Mutating a nanobody against a YCII-related domain-containing protein

The target is a YCII-related domain-containing protein: MFIANLKYKKSLEEVNKVLESHLEYLDKYYKKGKFICSGRRFFPEMGGIILFNSDNLEEAKKIMYEDPFYTEEIADYEIIEFEAKIYDEKFSDFLISK

The starting nanobody, numbered sequentially along its chain, is: QVQLVESGGGLVQAGGSLRLSCAASGSISDFILMGWYRQAPGKQRELVAAISFLGVTTYADSVKGRFTLSRDNAKNTVYLQMNSLKPEDTAVYYCNVWLRGAYWGQGTQVTVSS

Computed backbone of the complex, before any changes:
Amino acid sequence: MFIANLKYKKSLEEVNKVLESHLEYLDKYYKKGKFICSGRRFFPEMGGIILFNSDNLEEAKKIMYEDPFYTEEIADYEIIEFEAKIYDEKFSDFLISK
Amino acid sequence: QVQLVESGGGLVQAGGSLRLSCAASGSISDFILMGWYRQAPGKQRELVAAISFLGVTTYADSVKGRFTLSRDNAKNTVYLQMNSLKPEDTAVYYCNVWLRGAYWGQGTQVTVSS
């Protein structure tokens, strides 16, 4: 399971110019069942977070490099892989089975 | 499901004004992005004006100082006031609202005669 931590490197005005394309990208991967949750990061500074499933780190990077925020250099990406070992029962539907 | 109804387009002489309206059938208070795009013949669709949940309004450079984006959350309506219109503003104008998904208006023609 993966977290992408996005740090904006352009003004919020420039972010808005690419935001529609970014939202289309998010919708595509939500419909594919890969994206679980995404939103605005407030701390340590304004940015974004995407929680998602991917088969491996190589695929995870490929998915992130498709983001218009990546291709238009709107944000820098930190990709964190983790194991969902302990979780609330309501979260179980988002786990990749076996 | 949200329906968007656009109005206020038409034919106007250069230097004139138009006000575009986009009425949503449901609440837009939880918007991620909303505003106006336009497409001229033979060109790609371009951003005209939009406000995001980040709290910033963005205008295309070609319309800054002439166009004003506004909204009335009580009426679930987004407006584009277009002043000092030029022939190059001629295009189909589309209202766009992102909530949990994208909603687009049908487009309204704006034609500015010289």

All structures and outcomes here come from computational prediction, not measurement.

The first design carries p.Ala50Val/p.Ser52Leu/p.Tyr59Phe in the binder's CDR2. Originally, Ser52 hydrogen-bonds to target Asn16, while Ala50 and Tyr59 graze target Asn16 and Glu13, respectively. After these mutations, the binder is predicted to bind far more loosely. No reliable pose emerges, possibly because leucine cannot replace serine's hydrogen bond.

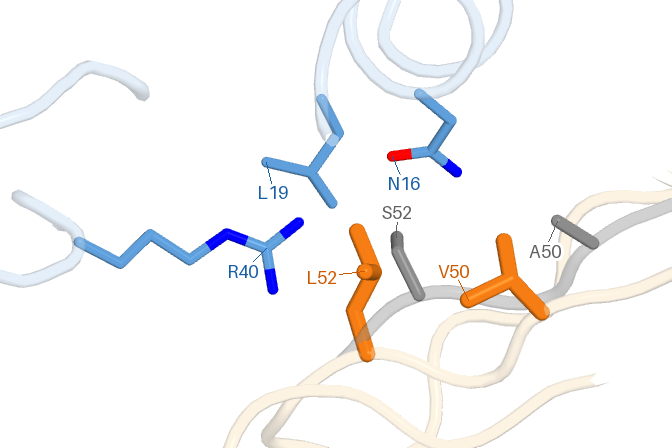
Binder mutations p.Ser52Leu/p.Ala50Val with target Asn16, Leu19 and Arg40, showing old side chains in gray, new ones in orange and target residues in blue. In every panel, a dashed line is a polar contact in that particular model; the discussion ignores those that don't recur across predictions.

Next, the starting sequence receives p.Ser52Tyr/p.Leu54Ile/p.Asn96Arg. Besides Ser52, this replaces Leu54, which rests against target Leu12 and Arg40, and CDR3 Asn96, which brushes target Glu20. The result is a far looser predicted binder, with no dependable placement. Tyrosine may be too bulky for serine's site.

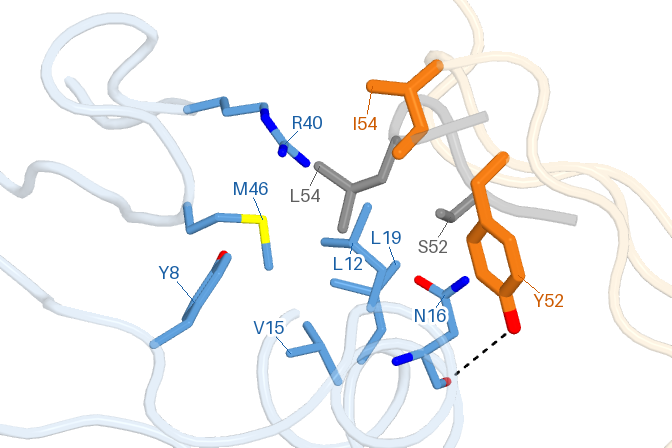
Mutations p.Leu54Ile/p.Ser52Tyr with target Leu12, Asn16 and Arg40.

In p.Ser52Asn/p.Phe53Trp/p.Tyr59Lys, binder Ser52 and Tyr59 change alongside Phe53, which lies against target Arg40 and shares a backbone hydrogen bond with it. Predicted association deteriorates sharply from the start, and the pose is uncertain. Even polar asparagine may fit position 52 poorly, though the other mutations could be responsible.

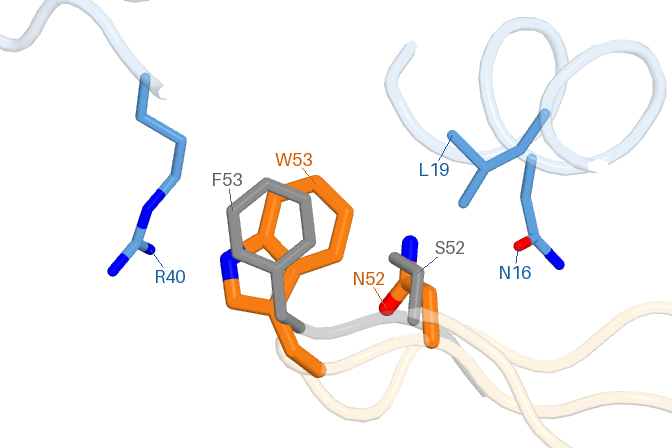
Mutations p.Phe53Trp/p.Ser52Asn with target Asn16, Leu19 and Arg40.

The pair p.Val56Ile/p.Thr58Arg lies further along CDR2. Val56 touches target Leu12 and Glu13 and makes a backbone hydrogen bond with Asn16; Thr58 hydrogen-bonds to target Asn16 and the Glu13 backbone, and touches Lys17. Upon mutation, the complex is expected to form less readily, so the starting design stays. The geometry is unresolved, but long arginine probably cannot reproduce threonine's short-range bonds.

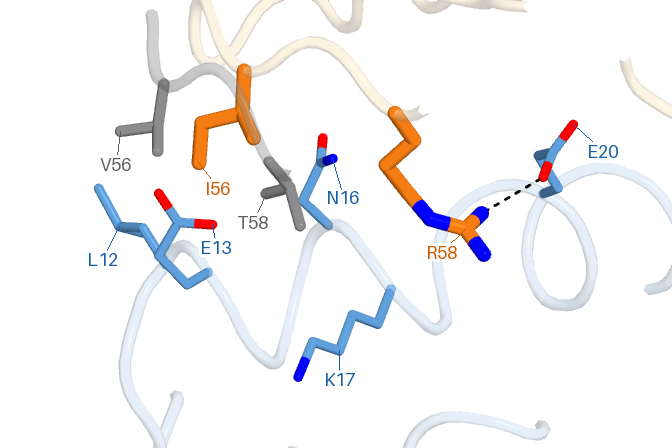
Mutations p.Val56Ile/p.Thr58Arg with target Leu12, Glu13, Asn16 and Lys17.

The design p.Leu33Phe/p.Leu54Phe/p.Thr57Ile alters CDR1 Leu33, which contacts target Leu19, Glu20 and Leu23, together with Leu54, beside target Leu12 and Arg40, and Thr57, which skims target Asn16. According to the prediction, it holds the target far better, and all three mutations are kept. Phe54 retains leucine's partners and adds target Tyr8, Val15 and Met46. Phe33 loses target Leu23, and Ile57 remains peripheral. An aromatic ring filling the largely hydrophobic patch at position 54 is the likeliest explanation, although that mutation is not tested alone.

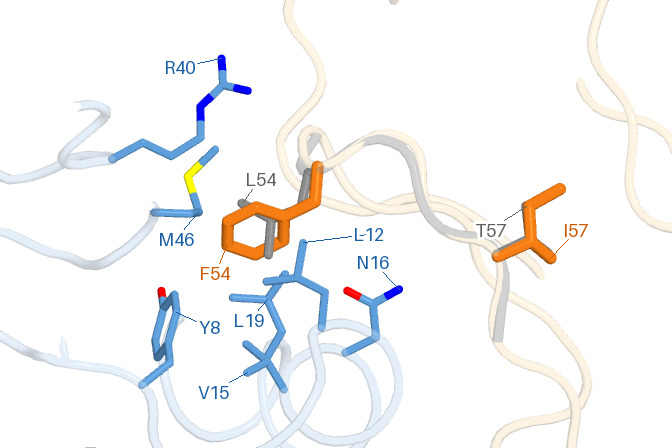
Mutations p.Leu54Phe/p.Thr57Ile with target Tyr8, Leu12, Val15, Asn16, Arg40 and Met46.

On this background, p.Phe33Leu/p.Phe53Tyr/p.Phe54Pro changes the rings facing target Leu19 and Glu20, Arg40, and the hydrophobic patch, respectively. Afterward, the binder is predicted to bind more loosely. Leu33 regains target Leu23, Tyr53 keeps its backbone bond but leans on target Phe42, and Ser52 gains a hydrogen bond to target Arg40. Pro54 only grazes target Phe42, while binder Val56 and Trp98 lose target Glu13 and Glu20, respectively. Vacating the patch probably outweighs the gains.

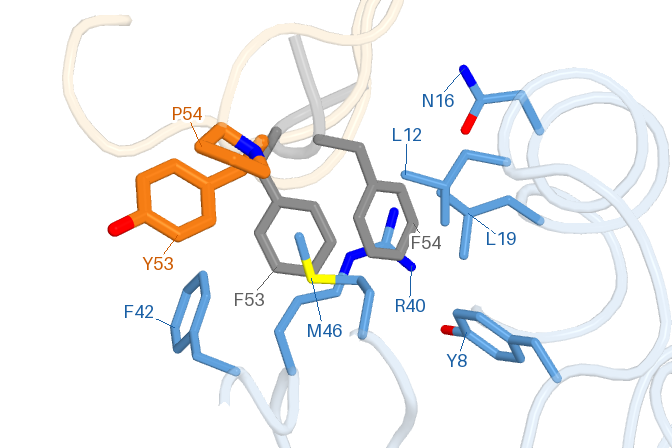
Mutations p.Phe54Pro/p.Phe53Tyr with target Tyr8, Leu12, Arg40, Phe42 and Met46.

Under evaluation next is p.Ile32Asn/p.Phe53His, where CDR1 Ile32 sits against target Leu23 and Phe53 against target Arg40. The modelled binder is much looser than the best design so far. Both new residues keep those contacts, and binder Trp98 even adds a hydrogen bond to target Glu20 and contact with Asp27. The contacts do not explain the loss; perhaps more polar side chains cost more to bury.

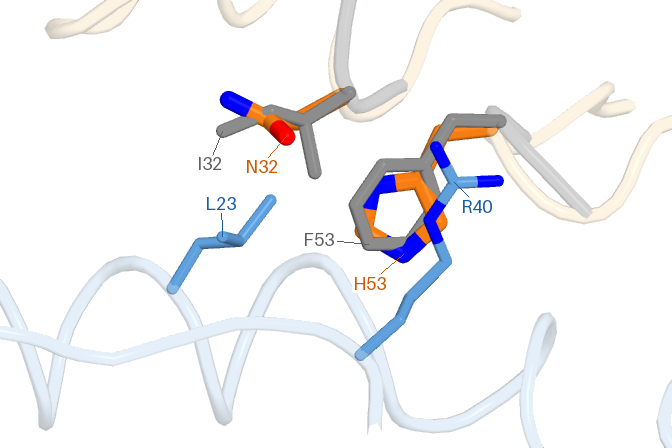
Mutations p.Ile32Asn/p.Phe53His with target Leu23 and Arg40.

The mutations p.Phe33Met/p.Ser52Asn/p.Phe54Gln change the binder's partners for target Leu19 and Glu20, Asn16, and the hydrophobic patch. With them, computed association deteriorates greatly, leaving no trustworthy pose. Glutamine's polar amide is plausibly a poor substitute for a ring among nonpolar neighbors.

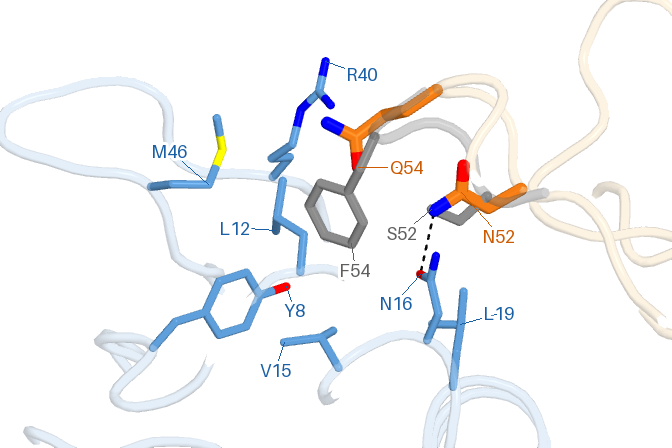
Mutations p.Phe54Gln/p.Ser52Asn with target Tyr8, Leu12, Asn16 and Met46.

In p.Phe33Tyr/p.Trp98Tyr, tyrosines replace Phe33, against target Leu19 and Glu20, and CDR3 Trp98, against target Glu20, Leu23 and Glu24. The complex is predicted to form far less readily. Tyr33 adds target Leu23; Tyr98 keeps target Leu23 and hydrogen-bonds to Asp27, but leaves both glutamates. Losing tryptophan's broad surface, or burying a hydroxyl at position 33, may cost more than the new bond returns.

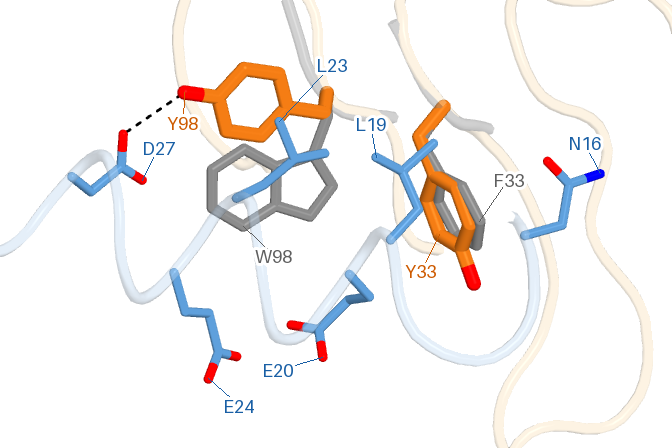
Mutations p.Phe33Tyr/p.Trp98Tyr with target Leu19, Glu20, Leu23, Glu24 and Asp27.

The design p.Gly55Asn/p.Ile57Arg changes CDR2 Gly55, which has no stable target contact, and Ile57, which brushes target Asn16. The prediction makes it better at holding the target, and both mutations are carried forward. Asn55 gains no steady partner, and Arg57 only skims target Glu13 and Asn16. Contacts explain little here, though attraction to the glutamate or a steadier loop might contribute.

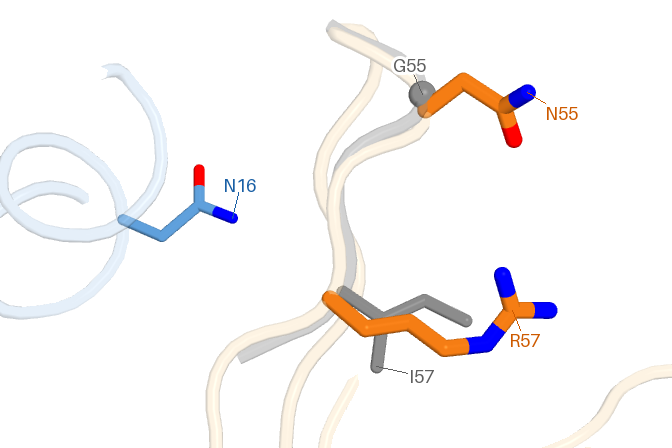
Mutations p.Ile57Arg/p.Gly55Asn with target Asn16.

Next, p.Ser52Asn/p.Val56Met enlarges two binder residues that hydrogen-bond with target Asn16, Val56 also touching target Leu12 and Glu13. After this change, binding is expected to be far looser. No pose is reliable, but crowding against the target helix is a reasonable guess.

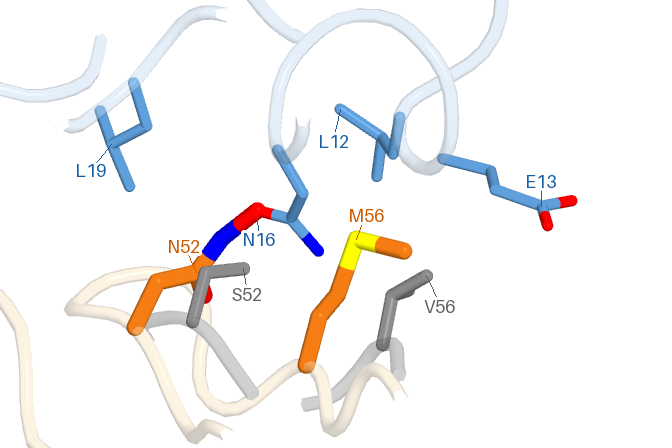
Mutations p.Val56Met/p.Ser52Asn with target Leu12, Glu13, Asn16 and Leu19.

The pair p.Ser52Gln/p.Arg57Thr replaces the serine bonded to target Asn16 and the arginine near target Glu13. The result is a far looser predicted binder than the best design so far, without a settled pose. Because the starting interface accommodates Thr57, suspicion falls mainly on Gln52.

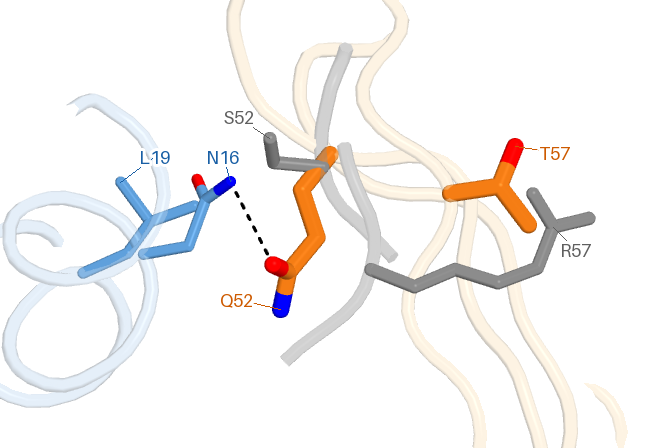
Mutations p.Ser52Gln/p.Arg57Thr with target Asn16 and Leu19.

The mutations p.Met34Ile/p.Gly101Arg affect CDR1 and CDR3 residues that make no consistent target contact. With them, predicted association improves, and both are kept. Neither new residue steadily touches the target either, so contacts offer no explanation. Altered loop conformation or longer-range attraction to the acidic target helix is possible.

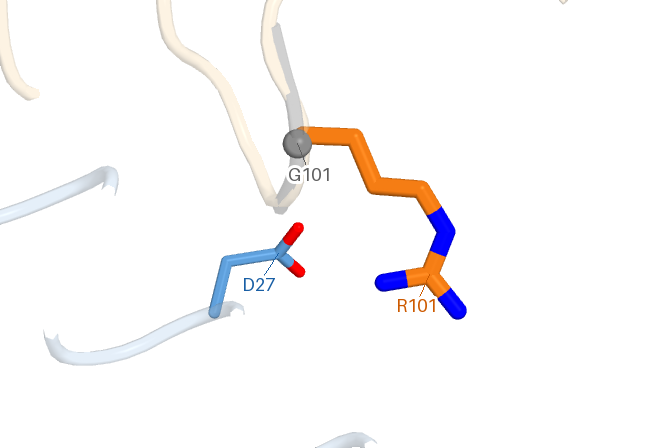
Mutation p.Gly101Arg with target Asp27.

In p.Arg57Phe/p.Arg101Tyr, aromatic residues replace binder Arg57, which skims target Glu13 and Asn16, and Arg101, which lacks a steady partner. The complex is computed to form about as readily, and the arginines stay. Phe57 grazes the same residues and Tyr101 just reaches target Asp27, suggesting that positive charge is not essential at these positions.

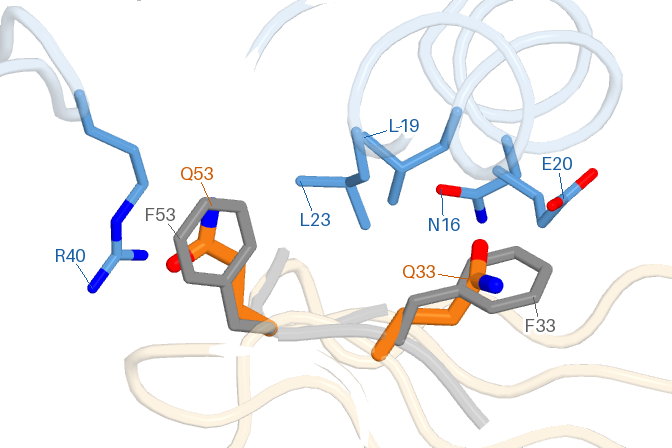
Mutations p.Phe33Gln/p.Phe53Gln with target Leu19, Glu20, Leu23 and Arg40.

Immediately before that aromatic pair, the same background receives p.Phe33Gln/p.Phe53Gln, replacing the rings against target Leu19 and Glu20 and against Arg40. According to the prediction, this makes the binder far worse at holding the target, with no clear pose. Flexible amides probably cannot supply the rings' nonpolar packing.

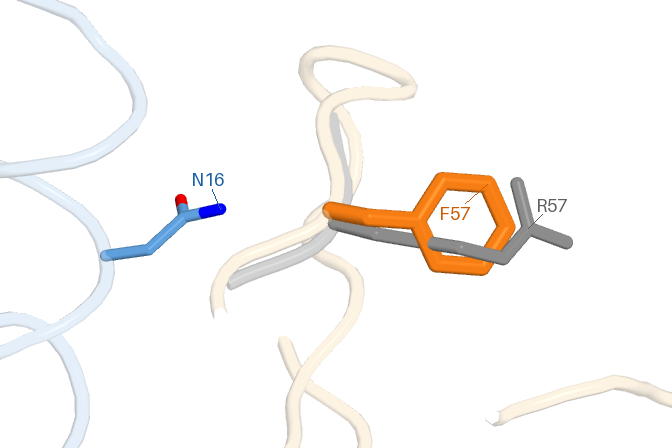
Mutation p.Arg57Phe with target Asn16.

The design p.Phe33Leu/p.Phe53Lys changes those same two rings. After it, the binder is predicted to bind far more loosely, and its placement is uncertain. Leu33 is tolerated in earlier poses, so lysine's positive charge beside target Arg40 is the likelier problem.

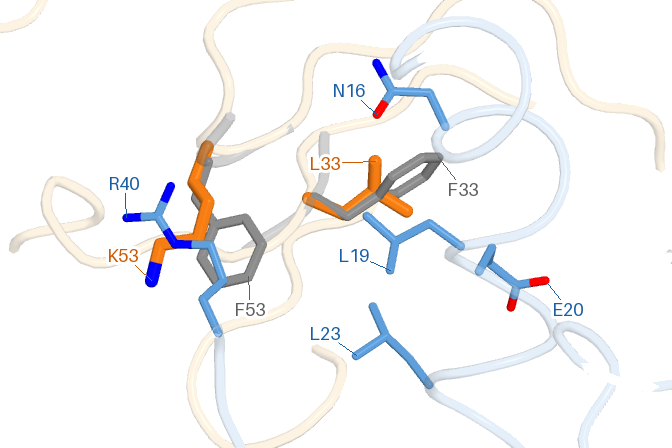
Mutations p.Phe33Leu/p.Phe53Lys with target Leu19, Glu20, Leu23 and Arg40.

The best design overall carries p.Leu33Phe/p.Met34Ile/p.Leu54Phe/p.Gly55Asn/p.Thr57Arg/p.Gly101Arg. Its interface is modelled with confidence, and it is predicted to bind far better than the start. Its sequence is: QVQLVESGGGLVQAGGSLRLSCAASGSISDFIFIGWYRQAPGKQRELVAAISFFNVRTYADSVKGRFTLSRDNAKNTVYLQMNSLKPEDTAVYYCNVWLRRAYWGQGTQVTVSS

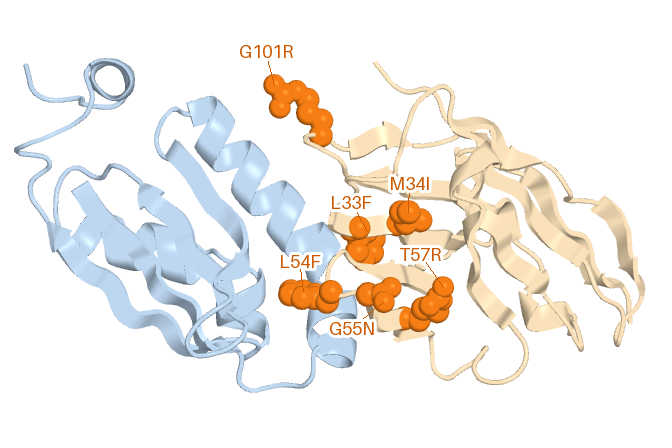
The final complex, with the target pale blue, the binder pale orange and side chains that differ from the start as orange spheres.

Against this target, the predictions favor a compact polar center flanked by hydrophobic packing. Binder Ser52 and Thr58 offer small hydroxyl side chains to target Asn16, supported by a backbone bond at Val56. Binder Phe54 covers target Tyr8, Leu12, Arg40 and Met46, and Phe53 lies against target Arg40. Binder Ile32, Phe33, framework Tyr37 and Trp98 supply nonpolar and aromatic surface along the target helix from Leu19 to Glu24. The predictions disfavor designs that enlarge positions 52, 56 or 58, or put more polar side chains at 32, 33, 53, 54 or 98, although every such mutation comes with others. Peripheral binder positions 34, 55, 57 and 101 appear to leave the most room for variation.